The starting design is a 74-residue minibinder with three helices, set against a PIN domain-containing protein from Chloroflexota.

Target sequence: MAQRSLRIFVDTSVIIAAVLSPSGGARQVFLLGEAGILHLIVGSNVLREADEVVRRKIPESLPLLAQLLTASHIETSRKPTEKESKTAQTHVLYLPDALVLAEAIATQPDWFITHDKEHFLNQRSNMQLSFAIGTPGDLILAIKANYRDS

Starting binder: NEPERILRLLYERLENELDFYERFRRRNEDDDDDDDDFFREYRFPDNPDGFALMLELIEDYARRYGLPPFPRLQ

The predicted pose of the binder on its target:
């Protein structure tokens, strides 16, 4: 019986970490996406922001960014509705992060992964969302535990 | 089959990543590198070595699906 891949919404901080650190958990999440173990999803605003950051800070890594996105088969989410955007704004005051959260809500993922402690990780207990919020490391440990216990 | 294909792909990519990481790390030993804050901020404290964690995941995956150790996957 085939098991569906977990749907993982990836924010900008995770994409940048994957570009910068071959040994980090974020990079390994992209490899798991390439293998088909995970189904990675990103929003249009996340993609634009990641492209802008790489072009500005580490333009020599643009080919690597493109390779990671293409090889992982990452899906671009649909545009959030106004209702989804308003829901995100009830959880996050900083508008750029609220837009990212709205894109995540529209995706209906199993996990939202991020490195943003101030706006997401430290606030996740206050959010009544239908998906888990964690780091790439949190996700990898959860996947690993699933293979071990099964 | 699919679990065997996935396992082989993960080993191949991990090996290639290790080779590139060793070269990348040598180039970033320059003290004038203004990008060292990116490495600090994007590493998480509970998972400092993703290669080791991925190897453990791959071993658990192989065991789950009854696949042999990685050098003998064909």
């Amino acid at each position: 019986m085939a098991q569906r891949s977990l749907r993982i919404f990836v924010d900008t901080s995770v994409i940048i970490a994957a570009v910068l650190s071959p040994s980090g958990g974020a990079r390994q999440v992209f490899l798991l996406g390439e293998a088909g173990i995970l189904h990675l999803i990103v929003g249009s605003n996340v993609l634009r922001e990641a492209d802008e950051v790489v072009r500005r800070k580490i333009p020599e890594s643009l080919p690597l960014l493109a390779q990671l996105l293409t090889a992982s088969h990452i899906e671009t989410s649909r545009k959030p509705t106004e209702k989804e955007s308003k829901t995100a704004q009830t959880h996050v005051l900083y508008l750029p992060d609220a837009l990212v959260l709205a894109e995540a809500i529209a995706t209906q993922p199993d996990w939202f992964i991020t490195h943003d402690k101030e706006h997401f990780l430290n606030q996740r207990s206050n959010m009544q969302l239908s998906f888990a919020i964690g780091t790439p490391g949190d996700l990898i440990l959860a996947i690993k535990a699933n293979y071990r216990d099964s | 089959n699919e679990p065997e294909r996935i396992l082989r792909l993960l080993y191949e990519r991990l090996e290639n990543e290790l080779d590139f990481y060793e070269r990348f790390r040598r180039r970033n030993e320059d003290d004038d590198d203004d990008d060292d804050d990116f490495f600090r901020e994007y590493r998480f404290p509970d998972n400092p070595d993703g290669f080791a964690l991925m190897l453990e995941l791959i071993e658990d995956y192989a065991r789950r699906y009854g696949l042999p150790p990685f050098p003998r996957l064909q």

Binder helix 1 runs from target Ile37 and Ala35 to Pro22. Helix 2 covers target Leu20, and helix 3 lies along target Leu32, Lys144 and Tyr147. Every structure and binding verdict here is computed, not measured.

Each candidate is compared with the parent sequence, the best design so far. Residues belong to the binder unless marked as the target's.

## Candidate 1

Q: Is predicted binding worse or better with E17N+F44T?

A: Better, so both substitutions are kept. Asn17 in helix 1 gives up glutamate's salt bridge to target Arg27, and Thr44 in helix 2 loses contact with target His115. These losses do not explain the gain.

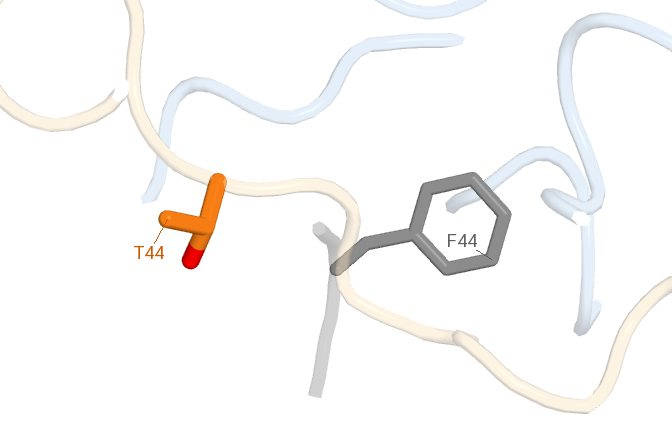
F44T, with no target residue near enough to draw; close-ups show old side chains gray, new ones orange and the target blue. Throughout, dashed lines are the polar contacts of just the one model drawn; a bond that most other predictions lack is treated as absent in the text.

## Candidate 2

Q: How does N17L+D46H+L57I compare with the parent sequence in predicted affinity?

A: It falls short. The pose shifts, and His46 in the loop hydrogen-bonds to target Ser23. Ile57 in helix 3 loses leucine's packing on target Leu32, Ile143 and Lys144, a possible but unisolated cause.

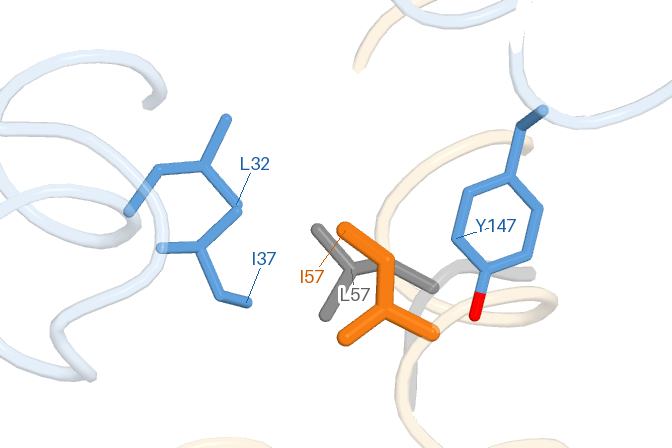
L57I with target Leu32, Ile37 and Tyr147.

## Candidate 3

Q: Is I6W+L10S+P48T predicted to bind worse than the parent sequence?

A: Yes, far worse, with no reliable pose. In the parent, Ile6 and Leu10 rest on target Ile37 and Ala35. Bulky tryptophan or polar serine may spoil that hydrophobic fit, though the loop substitution could contribute.

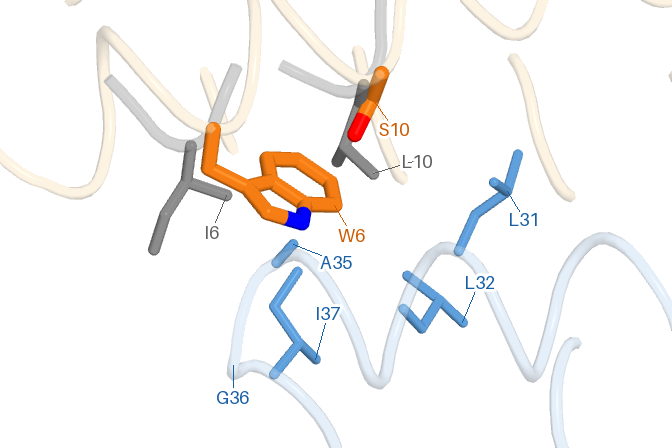
I6W+L10S, laid onto the parent's pose, with target Ala35 and Ile37.

## Candidate 4

Q: Does F20L+Y21F+R64K weaken or strengthen predicted binding?

A: Neither, so the parent stays. Leu20 only grazes target Pro22, where phenylalanine packed, but Phe21 gains that contact. Lys64 keeps target Tyr147 and loses Ser150. The shifts may offset each other.

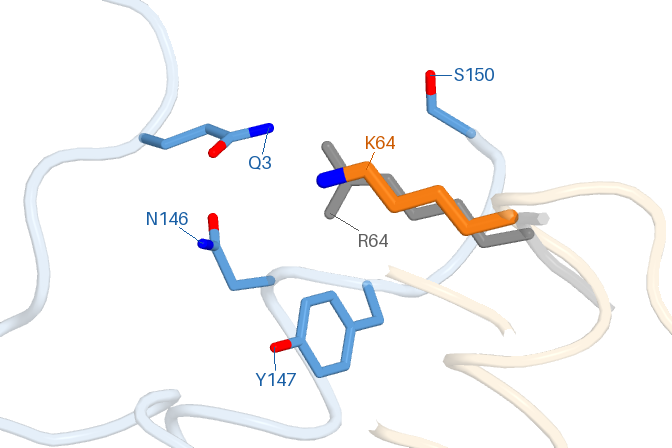
R64K with target Tyr147 and Ser150.

## Candidate 5

Q: How does F20E compare with the parent sequence in predicted affinity?

A: It outperforms the parent and replaces it. Glu20 in helix 1 still packs on target Pro22 and adds a salt bridge to target Arg27. That charge pairing, impossible for phenylalanine, probably explains the gain.

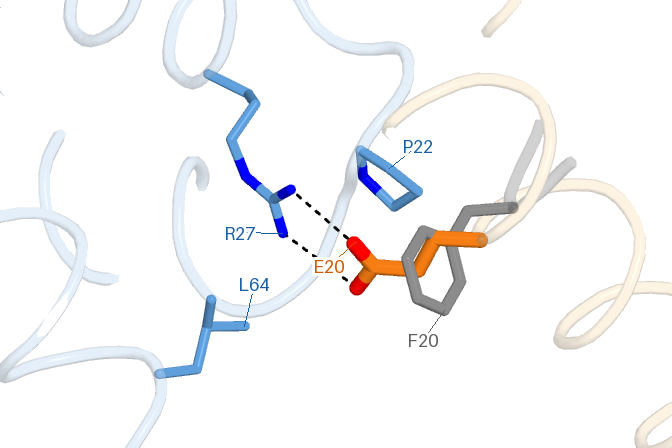
F20E with target Pro22 and Arg27.

## Candidate 6

Q: Is P45M predicted to bind worse than the parent sequence?

A: No, it is equivalent, and is set aside. Met45 in helix 2 reaches target His115, which proline did not, and Asp46 hydrogen-bonds to the backbone of target Gly25. Added contacts need not improve a prediction.

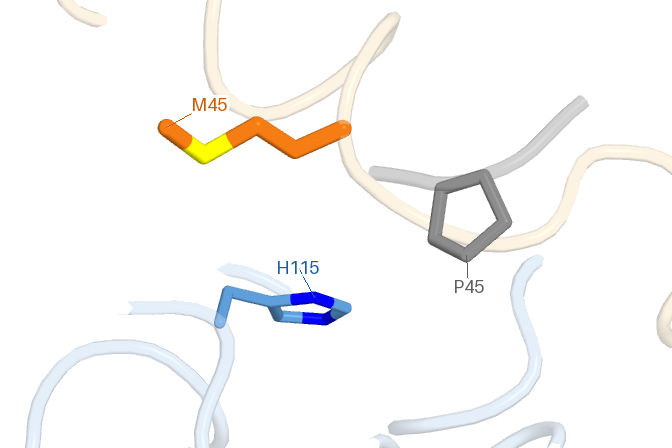
P45M with target His115.

## Candidate 7

Q: Is predicted binding worse or better with N17Q+F39L+E56Q?

A: Neither, and the parent stands. The longer Gln17 hydrogen-bonds to target Gln28 instead of Arg27. Leu39 loses phenylalanine's packing on target Leu20, while uncharged Gln56 still lies against target Lys144.

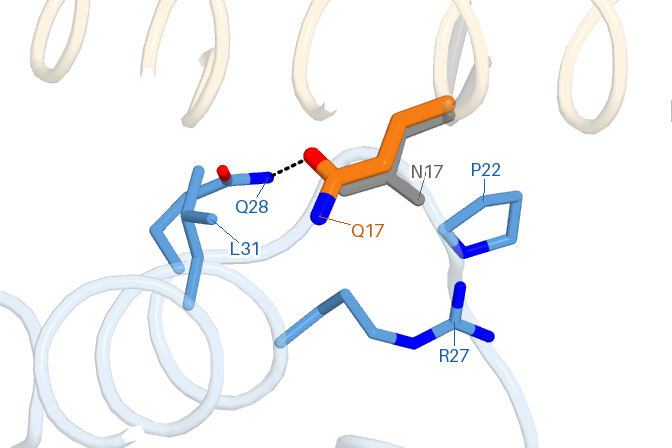
N17Q with target Arg27 and Gln28.

## Candidate 8

Q: How does R13H compare with the parent sequence in predicted affinity?

A: It falls far short. His13 in helix 1 still packs on target Leu31 and Glu34, but a hydrogen bond replaces the salt bridge to Glu34. Asn17 also loses target Pro22 and Arg27, so the rigid ring may unsettle neighbouring contacts.

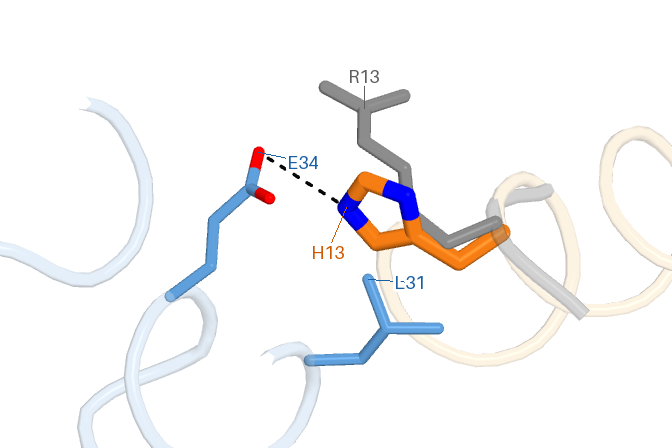
R13H with target Leu31 and Glu34.

## Candidate 9

Q: Is F24W+D37E+F51I predicted to bind worse than the parent sequence?

A: No, it is better, and becomes the parent. Positions 24 and 37 make no lasting contact before or after. Ile51 in helix 3 leaves target Pro22 but forms a backbone hydrogen bond with target Ser23, and Asn17 now bonds to target Gln28. No single substitution can take credit.

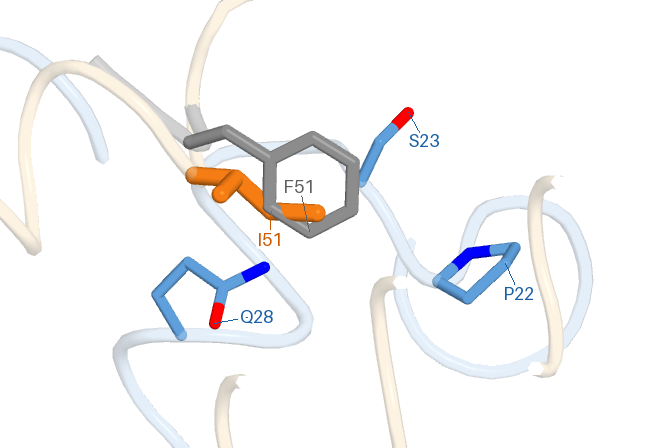
F51I with target Pro22, Ser23 and Gln28.

## Candidate 10

Q: Does F38E+F39A weaken or strengthen predicted binding?

A: Neither, so the parent remains. Helix 2 gives up aromatic packing on target Ile16, Leu20, Val53 and Ile58. A new salt bridge from Glu38 to target Lys57 may compensate.

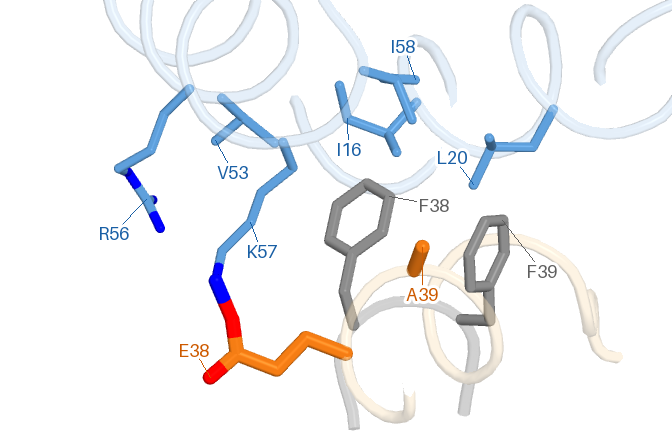
F38E+F39A with target Ile16, Leu20 and Lys57.

## Candidate 11

Q: How does R13L+P45M+R64K compare with the parent sequence in predicted affinity?

A: It outperforms the parent, and all three substitutions carry forward. Leu13 packs on target Glu34 and Ala35 without arginine's salt bridge, so lost charge alone is unlikely to explain R13H. Met45 reaches target His115, and Lys64 adds target Tyr147. P45M alone changed little, hinting at the other substitutions or their combination.

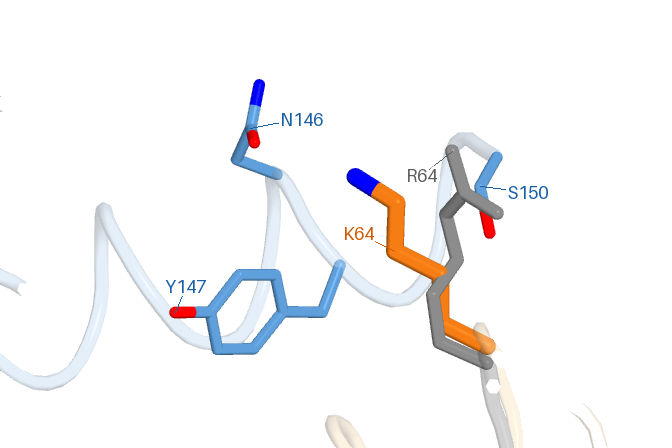
R64K with target Tyr147 and Ser150.

## Candidate 12

Q: Is L10I predicted to bind worse than the parent sequence?

A: Yes, it is worse. Ile10 meets target Ala35 and Ile37 just as leucine does, so its contacts give no explanation. Branching near the backbone may suit this helix less well.

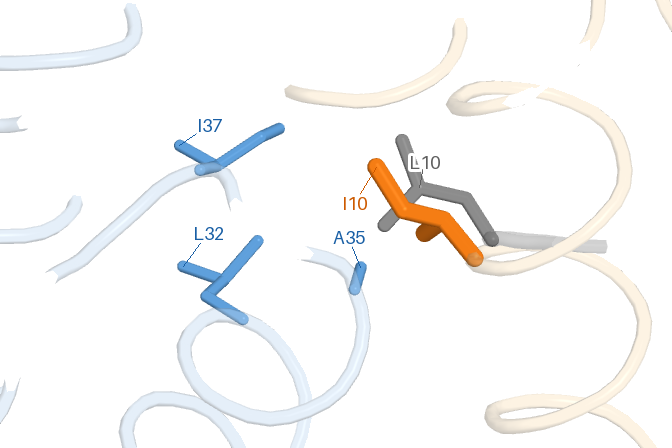
L10I with target Ala35 and Ile37.

## Candidate 13

Q: Is predicted binding worse or better with W24M+F38W+D46L?

A: Far worse. In the parent, Asp46 hydrogen-bonds to target His115 and the backbone of target Gly25 and Ala26. Nonpolar Leu46 loses these bonds, a plausible cause. However, Met24 also loses a hydrogen bond to the backbone of target Leu20, while Trp38 keeps phenylalanine's partners.

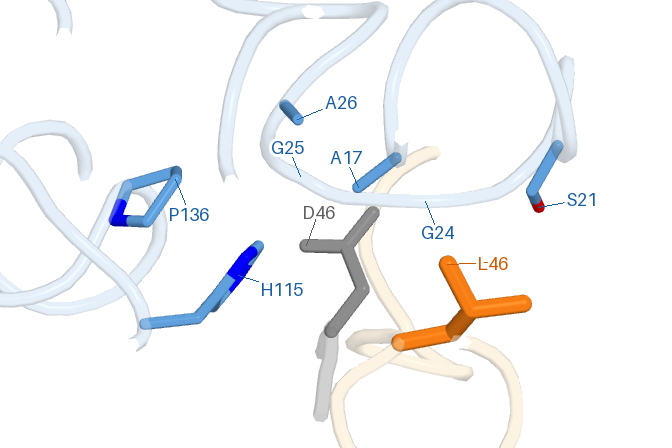
D46L with target Gly25, Ala26 and His115.

## Candidate 14

Q: How does E20R compare with the parent sequence in predicted affinity?

A: It falls short. The salt bridge to target Arg27 and the packing on target Pro22 disappear, leaving positive charges close together. This fits the gain from F20E and suggests a preference for acid here.

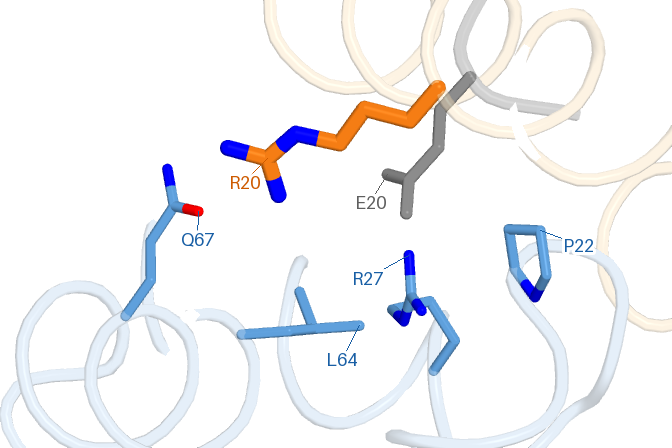
E20R with target Pro22 and Arg27.

## Candidate 15

Q: Is L9E+F38I predicted to bind worse than the parent sequence?

A: Yes, far worse, and no dependable pose emerges. Leu9 had packed on target Ala35, and Phe38 on target Ile16, Val53 and Lys57. Position 38 has tolerated change before, so suspicion leans toward placing an acid at position 9, near target Glu34.

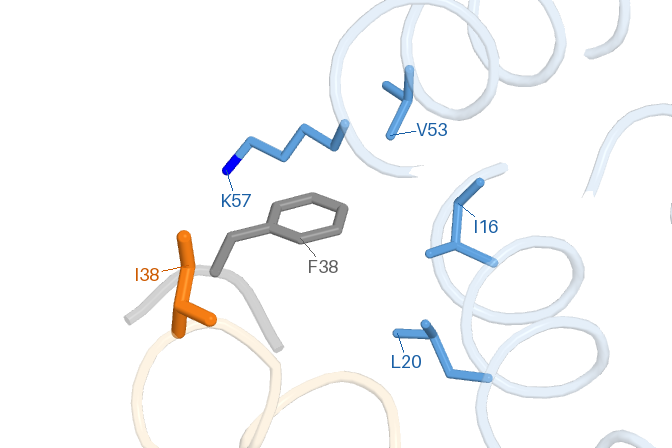
F38I, laid onto the parent's pose, with target Ile16, Val53 and Lys57.

## Candidate 16

Q: Does P48D weaken or strengthen predicted binding?

A: Neither, and the parent is retained. Proline only brushes target Ser23, and aspartate makes similarly faint contacts nearby. This loop position seems peripheral.

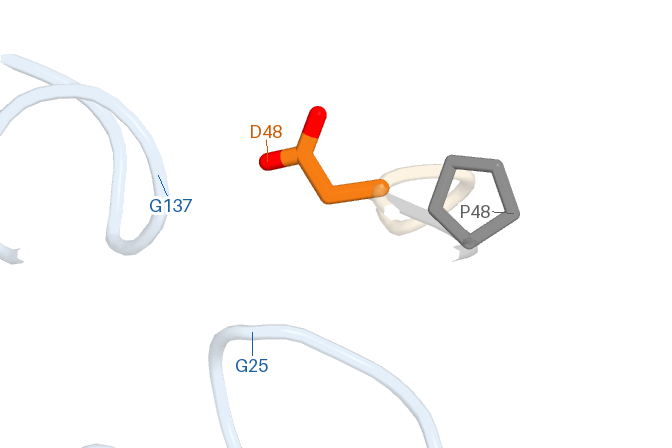
P48D with target Gly25 and Gly137.

## Candidate 17

Q: How does D19R+F39A+D60E compare with the parent sequence in predicted affinity?

A: It matches the parent closely and is not adopted. Position 19 stays off the interface. Ala39 sheds packing on target Leu20 and Ile58, which Phe38 takes up. Glu60 touches target Lys144 and Arg148 without aspartate's salt bridges.

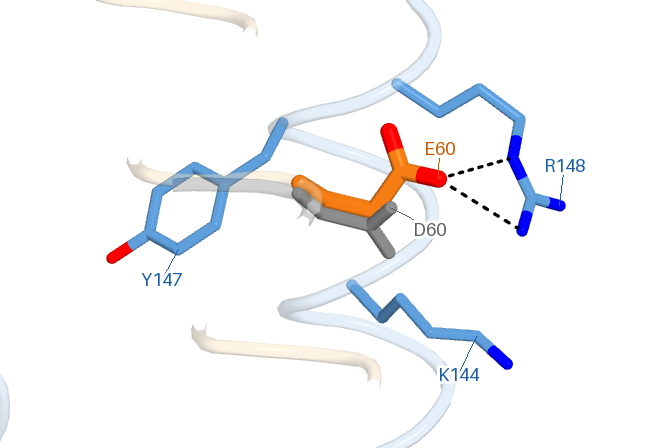
D60E with target Lys144 and Arg148.

## Candidate 18

Q: Is N17L+F39M+D46Y predicted to bind worse than the parent sequence?

A: Yes, far worse. Leu17 loses hydrogen bonds to target Pro22 and Gln28, and bulky Tyr46 loses those to target Gly25, Ala26 and His115. Met39 keeps target Leu20. The lost polar contacts probably matter, but their effects cannot be separated.

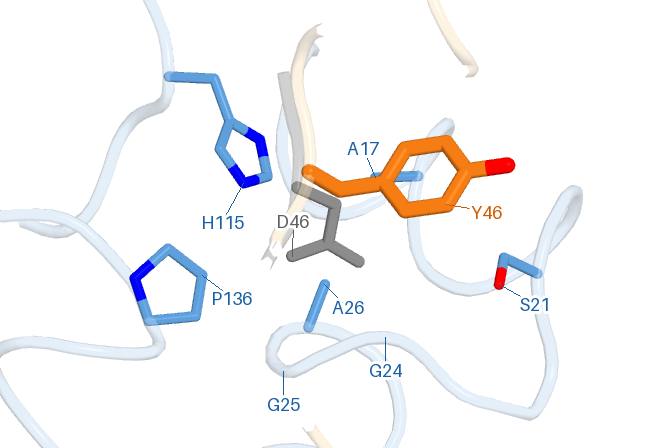
D46Y with target Gly25, Ala26 and His115.

## Candidate 19

Q: Is predicted binding worse or better with N17S+Y42N?

A: Worse. Ser17 still bonds to the backbone of target Pro22 but loses target Gln28 and Leu31. In helix 2, Tyr42 spanned target Ser13, Ile16, Ala17 and Leu20, whereas Asn42 reaches only Leu20. Either smaller side chain could be responsible.

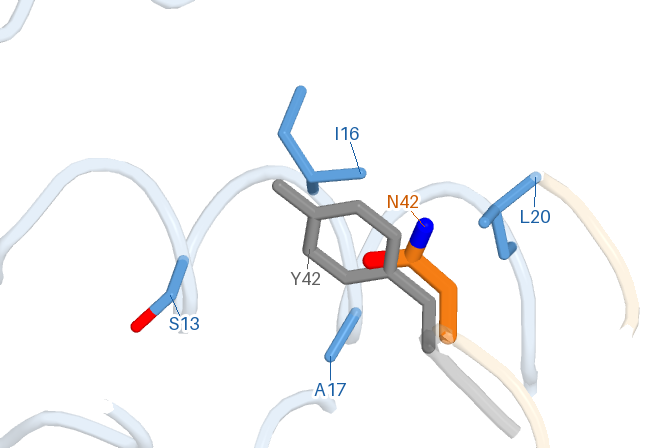
Y42N with target Ser13, Ile16, Ala17 and Leu20.

## What the predictions favor

Candidate 11 is the best design, with a confidently modelled interface and predicted binding far better than the start's.

Final binder: NEPERILRLLYELLENNLDEYERWRRRNEDDDDDDDEFFREYRTMDNPDGIALMLELIEDYARKYGLPPFPRLQ

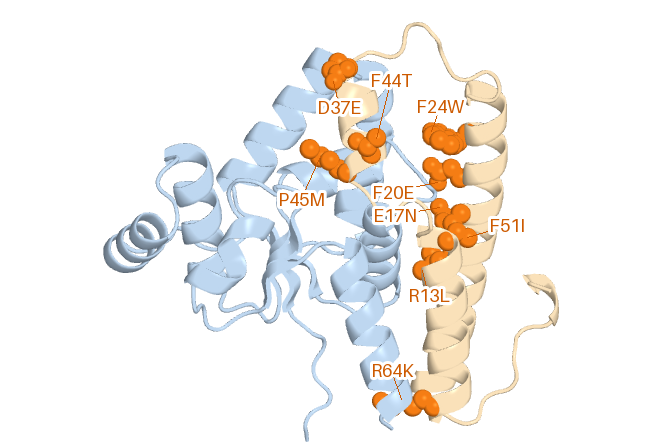
The final complex, target pale blue and binder pale orange, with side chains changed from the start as orange spheres.

The predictions favor hydrophobic side chains along helix 1, with Ile6, Leu9, Leu10 and Leu13 covering the surface around target Ala35 and Ile37. Further along, they favor an amide at position 17 near target Gln28 and an acid at position 20 facing target Arg27.

Tyr42 covers target Ile16 and Leu20, Asp46 hydrogen-bonds to the backbone of target Gly25 and Ala26, and Leu57 packs between target Leu32 and Tyr147. Every candidate replacing one of these has poorer predicted binding, though always alongside other substitutions. Positions 39 and 48 appear more forgiving.

The clearest things to avoid, each tested alone, are isoleucine at 10, histidine at 13 and arginine at 20. Grouped substitutions also caution against polar residues at 9 or 10 and bulky residues at 46.